# Side-chain substitutions in a nanobody against a Eubacteriales sporulation protein

The target is a sporulation protein from Eubacteriales, or possibly one domain of it: MQKNKNKDKGKVSPRQSVGLDMGSAPLIEMLGNRRITLEGSTGILLYESDNIKINTNKMVVSFFGRGLCVRCISSSCVEIEGFVGKIEFLT

The starting nanobody, numbered sequentially along its chain: QWQLVESGGGLVQAGGSLRLSCTASGFTLSIYNVGWYRQTAGNEREWVAFISYRGRPAYADSVKGRFTISRDNAKNTVYLQMNSLKPEDTAVYYCAATSPDALTYDHWGQGTPVTVSS

Co-folded model of the target and the binder:
């Protein structure tokens, strides 16, 4: 939802994603489900051993699993290690 | 009024240390995840460090080993201890808070400038 500056918590409109747009969308590379690189990161929103949420310009990418940690972070890239069971794309 | 306020910035020689504070007023920071960001003129804001509401930290590679993020929930404050500072650490530093269910940062500070001279 593009207008989220209210006092109330922003209401996220449902967004159906068919995949990653190659333009300004985040790029995800996976080595199985144990090592995932996300290019296009603008920051971390949640960092727990079972759930990591990464912010991007287009969407929030939420990783679910166990033993999750961030291994490598540049200004626009994050690398997640652990056992990832689910990836959720939130708009 | 809900606010995050950074403090502790200033001028420091290379190799020196500073401790930044991010204090919340008007809301309870202990249920929020907190990130530190920095920005130089003409550039996008760069993530620096993050601490979850349960106390789990993460760091950008450029600061790992030199910076330590911590929280003191009794003082409603998150700290960024910056050691072994380099001129490239010069920036305005911002803290930001988000709830675990949010898709964005709910609160941003105004920023505290840090200058590291060689």
């Amino acid at each position: 939802m593009q207008k989220n500056k209210n006092k109330d918590k922003g209401k996220v409109s449902p967004r159906q994603s068919v995949g990653l747009d190659m333009g300004s969308a985040p790029l995800i590379e996976m080595l199985g489900n144990r090592r995932i690189t996300l290019e296009g990161s603008t920051g971390i929103l949640l960092y727990e051993s079972d759930n990591i949420k990464i912010n991007t310009n287009k969407m929030v990418v939420s990783f679910f699993g166990r033993g999750l940690c961030v291994r490598c972070i540049s200004s626009s890239c994050v690398e997640i290690e652990g056992f990832v069971g689910k990836i959720e794309f939130l708009t | 009024q809900w606010q995050l306020v950074e403090s502790g910035g200033g001028l420091v020689q290379a190799g020196g240390s500073l401790r930044l504070s991010c204090t919340a007023s008007g809301f309870t920071l202990s249920i929020y995840n907190v990130g530190w960001y920095r920005q130089t003129a003409g550039n996008e804001r760069e993530w620096v460090a993050f601490i979850s509401y349960r106390g789990r930290p993460a760091y950008a590679d450029s600061v790992k080993g030199r910076f330590t993020i911590s929280r003191d929930n009794a003082k409603n404050t998150v700290y960024l201890q910056m050691n072994s500072l380099k001129p490239e650490d010069t920036a305005v530093y911002y803290c930001a808070a988000t709830s675990p269910d949010a898709l964005t940062y709910d609160h941003w500070g105004q920023g505290t400038p840090v200058t590291v001279s060689s």

All structures and effects on binding described here are predicted by computation, and none has been measured.

Variant 1. R54N, in CDR2 of the nanobody, is predicted to be tolerated, with no clear gain or loss. The arginine only grazes target E48, and the asparagine does the same, although nearby nanobody R56 loses its contact with target C69. Despite the acidic neighbor, the positive charge at position 54 appears to contribute little. The starting design remains the template, the best design so far, on which each variant is built and against which it is judged.

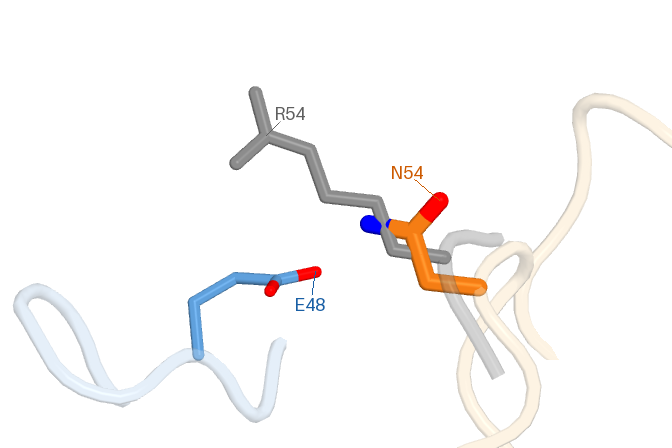
R54N beside target E48, with the old side chain in gray, the new one in orange and the target in blue. The close-ups each come from a single predicted structure, whose polar contacts are dashed; the text counts only contacts that most of the models share.

Variant 2. The CDR3 substitution A102T is predicted to be damaging. The alanine lies just within reach of target L45 and K53, whereas the threonine variant cannot be placed reliably on the target. A larger, β-branched side chain may crowd this edge of the interface or alter the shape of the loop, but such faint contacts do not settle the cause.

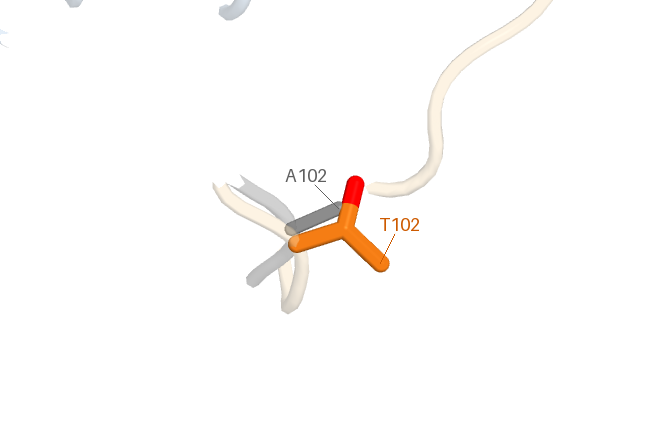
A102T, with no target residue close enough to be drawn.

Variant 3. For R56D, in CDR2, the predicted effect is severely damaging. In the template, the arginine rests against target Y47 and C69 and hydrogen-bonds to the backbone of target E48 and L68. With aspartate, no dependable binding geometry emerges. Aspartate is much shorter and cannot donate hydrogen bonds to backbone carbonyls, so it probably forfeits these interactions, and its charge may also be unwelcome near target E48.

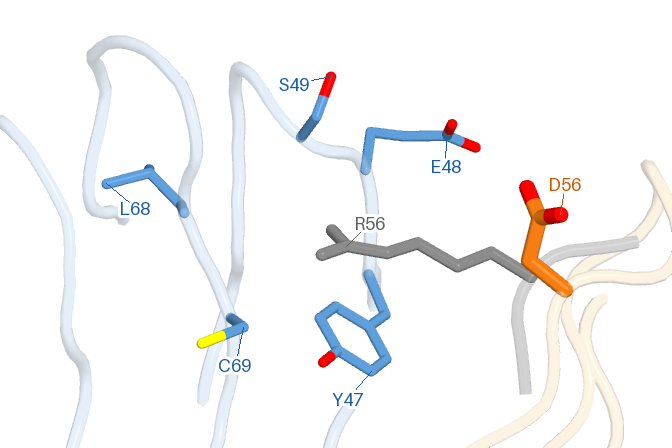
R56D with target Y47, E48, S49, L68 and C69.

Variant 4. L103F, in CDR3, is predicted to be damaging. The leucine sits against target V60 and L90, an aliphatic side chain on an aliphatic patch. Phenylalanine is also hydrophobic, yet it leaves the arrangement of the complex uncertain. The patch may select for shape as well as hydrophobicity, accepting a branched chain more readily than a broad, rigid ring.

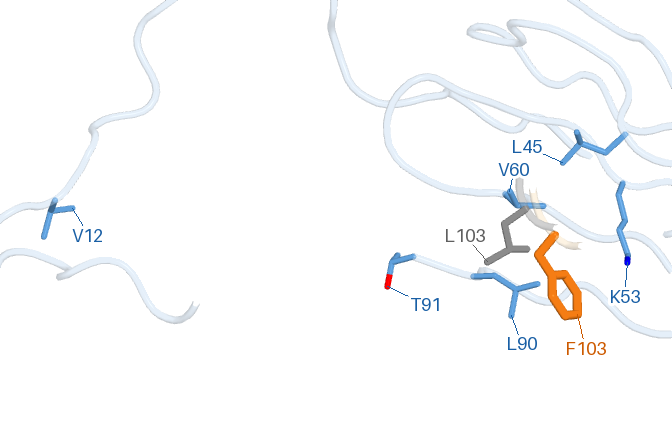
L103F among target residues including L45, V60 and L90.

Variant 5. In CDR1, N33V is predicted to be a damaging substitution. The asparagine forms a hydrogen bond to the backbone of target L45, which lies in a strand, and the valine variant has no well-defined binding mode. A valine side chain cannot hydrogen-bond, which suggests that this position serves the polar main chain of target L45 more than its hydrophobic side chain.

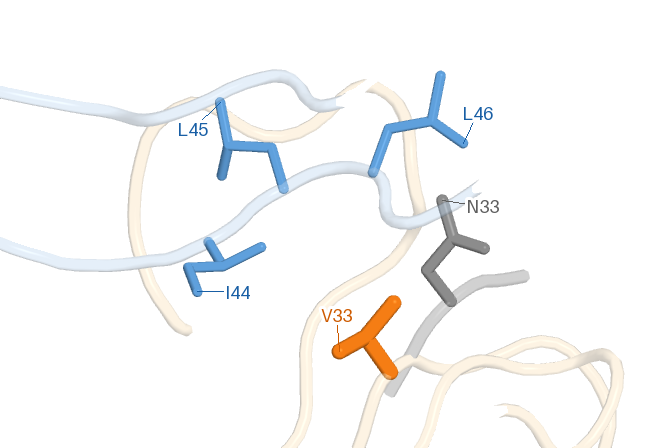
N33V alongside target I44, L45 and L46.

Variant 6. S52T, in CDR2, is predicted to be strongly damaging. The serine makes only glancing contact with target Y47 and E48, but with threonine the complex can no longer be modelled with confidence. Because the hydroxyl group is retained, the added methyl group is the likely cause, perhaps through crowding or by turning the hydroxyl away. The light contacts alone do not explain so large an effect.

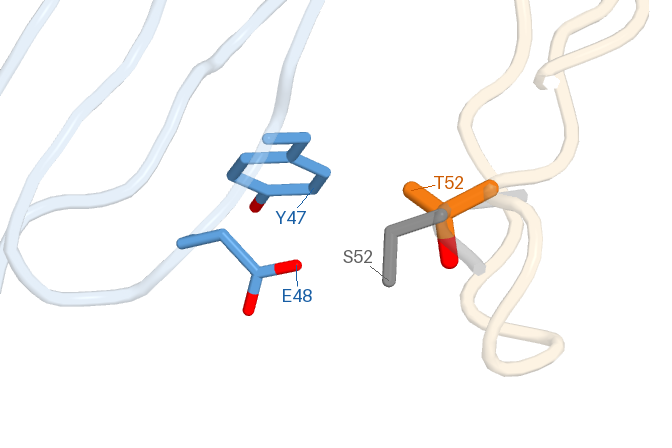
S52T next to target Y47 and E48.

Variant 7. The CDR2 substitution F50Y is predicted to be tolerated. The phenylalanine lies across target I44, L45, L46 and Y47. Tyrosine keeps the contacts with I44, L46 and Y47 and adds a hydrogen bond to the backbone of target Y47, but it gives up target L45, while nanobody R56 loses touch with target C69. The new polar interaction seems roughly to offset the lost packing, and the template keeps F50.

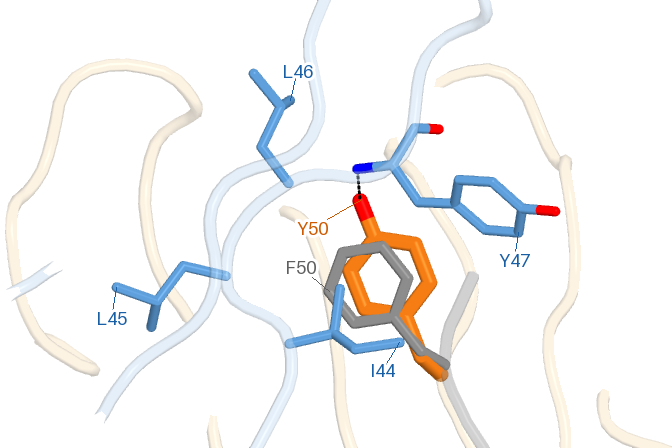
F50Y against target I44, L45, L46 and Y47.

Variant 8. At the same position, F50L is predicted to be neutral. Leucine still reaches target I44 and Y47, though no longer L45 or L46. Other nanobody residues adjust: N33 now meets target L46, T98 gains a hydrogen bond to the backbone of target L45, and Y105 loses its bond to the backbone of target I44. An aromatic ring therefore appears dispensable if a sizeable hydrophobic group still spans target I44 and Y47. The substitution is not carried forward.

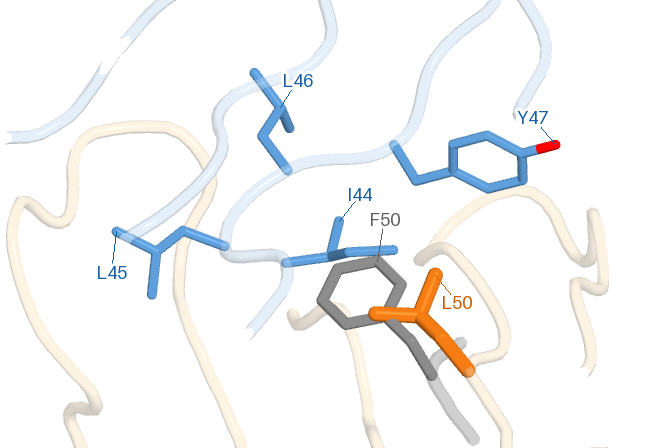
F50L with the target stretch from I44 to Y47.

Variant 9. R56S, in CDR2, is predicted to be severely damaging. It removes the side chain that lies along target Y47 and C69 and bonds to the backbone of target E48 and L68, and the variant finds no reliable position on the target. Since serine is uncharged, repulsion is unlikely to be the whole explanation for the aspartate result. The loss of arginine's reach and guanidinium group would account for both.

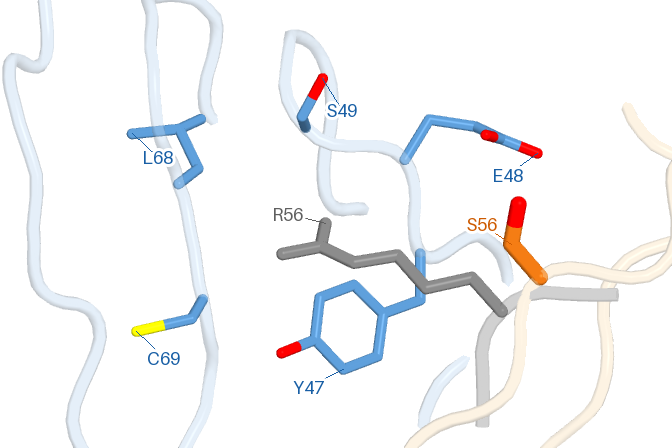
R56S near target Y47, E48, S49, L68 and C69.

Variant 10. In CDR3, T98V is predicted to be advantageous. Threonine and valine both rest on target L45, and they have nearly the same shape, differing by a methyl group in place of a hydroxyl. The gain plausibly comes from presenting a fully nonpolar surface to the leucine without needing more room. This variant becomes the template.

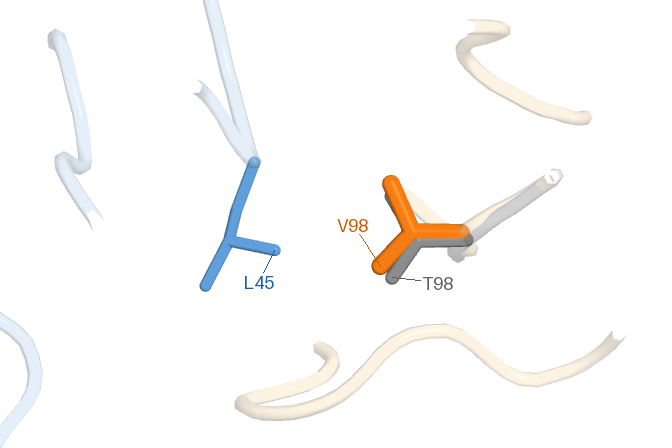
T98V beside target L45.

Variant 11. N33R, in CDR1, is predicted to be highly damaging. The asparagine hydrogen-bonds to the backbone of target L45, whereas the arginine variant yields no trustworthy model of the complex. Arginine can donate hydrogen bonds, but it is far longer and carries a charge. Together with the valine result, this suggests that the position needs a polar group on a short side chain.

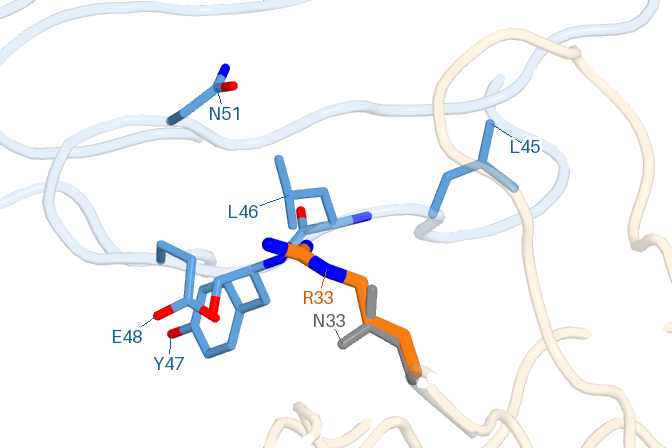
N33R laid onto the template's pose, with target L45, L46, Y47, E48 and N51.

Variant 12. For the CDR3 substitution D106E, the predicted effect is advantageous. Neither the aspartate nor the glutamate makes a persistent contact with the target, so the contacts do not explain the gain. The charge is unchanged, and the extra methylene group may act indirectly through the conformation of the loop. The template now carries T98V+D106E.

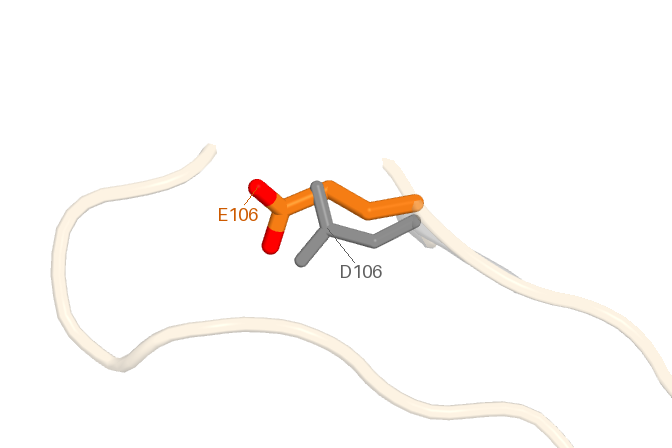
D106E, with no target residue near enough to be shown.

Variant 13. R56I, in CDR2, is predicted to be strongly damaging. In this template, the arginine contacts target Y47, E48 and C69 and hydrogen-bonds to the backbone of target E48 and L68. Isoleucine retains only the contact with Y47. The losses also spread across the nanobody: Y37 parts from target G43, S52 loses a hydrogen bond that it makes to target E48 in this template, and D61 no longer rests on target C72. A new salt bridge between nanobody R54 and target E48 does not compensate. Hydrophobic contact alone thus seems unable to replace the arginine's hold on the target backbone.

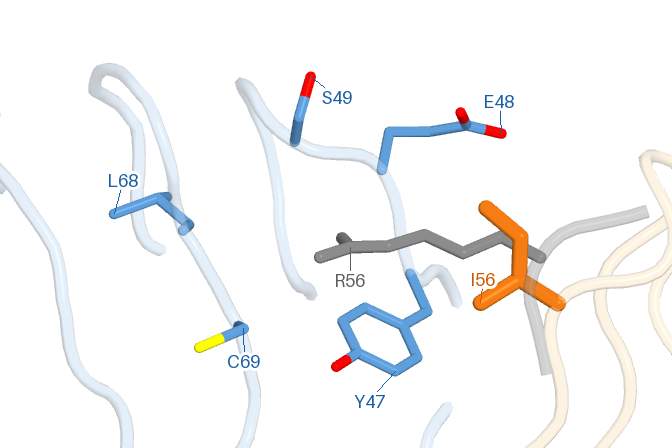
R56I with target Y47, E48, S49, L68 and C69.

Variant 14. In CDR3, V98K is predicted to be severely damaging. The valine lies against target L45, and with lysine the nanobody has no clear placement. A long, charged side chain is probably costly to bury against this leucine. The order of valine, then threonine, then lysine is consistent with a site that prefers a compact, nonpolar group.

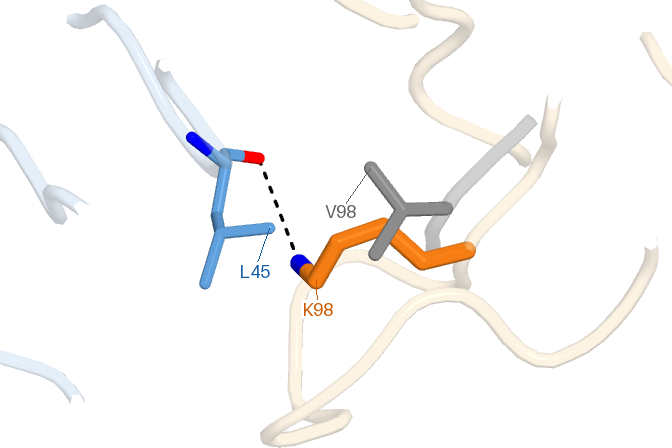
V98K next to target L45.

Variant 15. The CDR2 substitution A58Y is predicted to be highly damaging. The alanine is already in direct contact with target Y47, and the tyrosine variant gives no convincing bound arrangement. Where a residue as small as alanine reaches the target, the chains are likely to be too close to admit an aromatic ring.

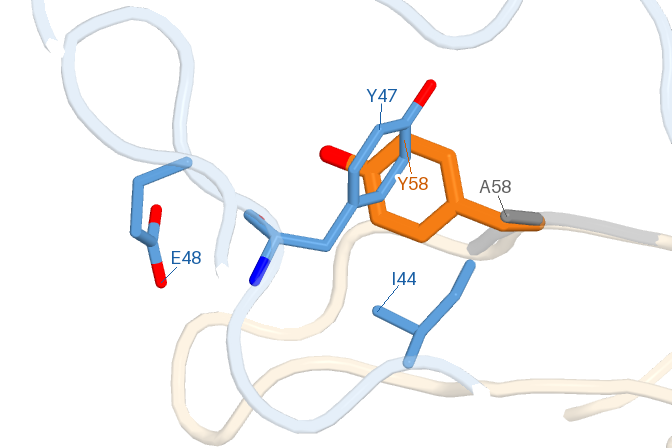
A58Y laid onto the template's pose, with target I44, Y47 and E48.

Variant 16. For F50T, in CDR2, the predicted effect is strongly damaging. Phenylalanine covers the target from I44 to Y47, whereas threonine merely brushes I44. Farther away, nanobody W47 loses its contact with target I73, and nanobody D61 loses its hydrogen bonding to that residue's backbone. New contacts from nanobody N33, W47 and R56 to target L46, C72 and S49, respectively, do not make up the difference. Given that tyrosine and leucine are tolerated on the earlier template, threonine is probably too small and polar to keep the nanobody seated on this strand.

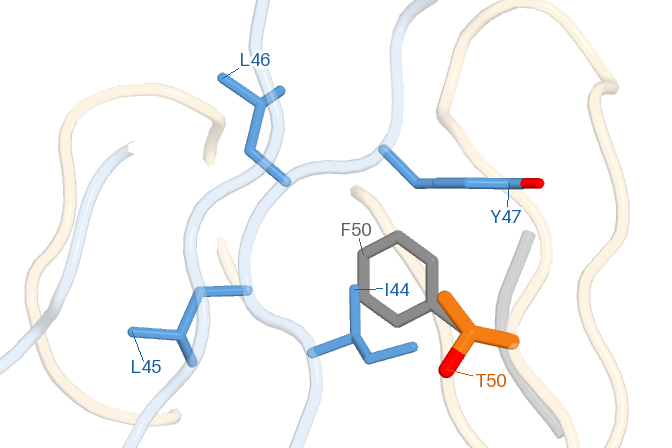
F50T facing target I44, L45, L46 and Y47.

Variant 17. R54K, in CDR2, is predicted to be tolerated, with no clear benefit. The arginine lies against target E48 in this template, and lysine preserves both the contact and the charge. As asparagine is also accepted on the earlier template, the position appears permissive toward polar side chains. The template keeps R54.

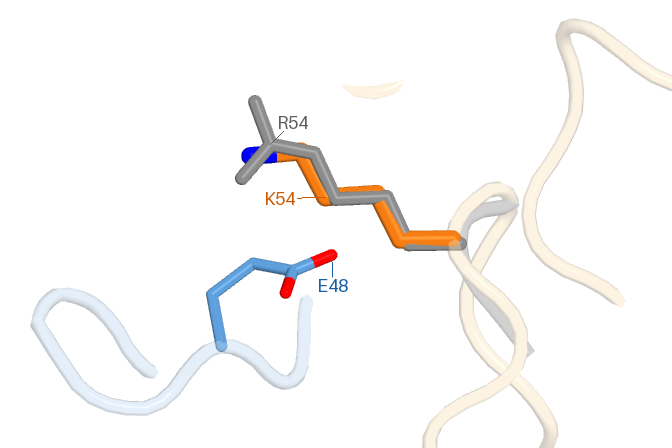
R54K beside target E48.

The best design overall carries T98V+D106E. It is predicted to be a large improvement on the starting nanobody, although confidence in its modelled interface is only moderate.

Its sequence is: QWQLVESGGGLVQAGGSLRLSCTASGFTLSIYNVGWYRQTAGNEREWVAFISYRGRPAYADSVKGRFTISRDNAKNTVYLQMNSLKPEDTAVYYCAAVSPDALTYEHWGQGTPVTVSS

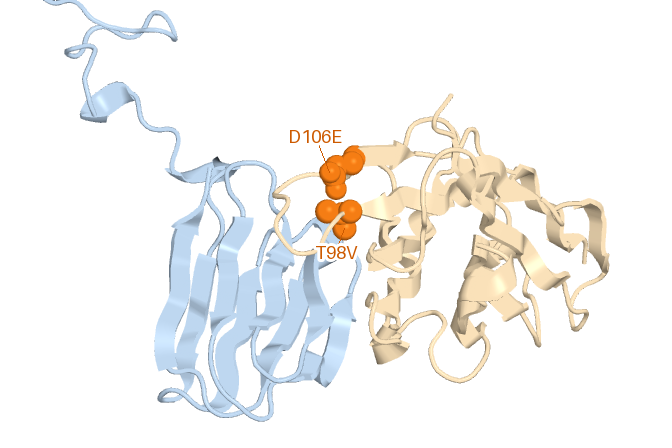
The whole final complex, with the target in pale blue, the nanobody in pale orange and the side chains introduced by T98V+D106E as orange spheres.

The predictions favor a binder that covers the hydrophobic side chains of the target strand from I44 to Y47 with groups of well-matched size. Nanobody position 50 calls for a substantial, largely hydrophobic residue, whether phenylalanine, tyrosine or leucine. Position 98 does best with a compact valine against target L45, position 58 favors alanine against target Y47, and position 103 favors leucine on target V60 and L90.

They also favor hydrogen bonds to the target backbone, above all from the long arginine at nanobody position 56 and from the short asparagine at 33. Nanobody Y37, W47, D61, P100 and Y105 complete the modelled interface, but their preferences are untested. Position 54 accepts arginine, lysine or asparagine, and glutamate is preferred to aspartate at 106 for reasons the contacts do not reveal.

On these predictions, the nanobody substitutions to avoid are those that shorten R56, put a nonpolar or long charged residue at 33, a small polar residue at 50 or a charge at 98, or add bulk at 52, 58, 102 or 103, even where the existing contact looks slight.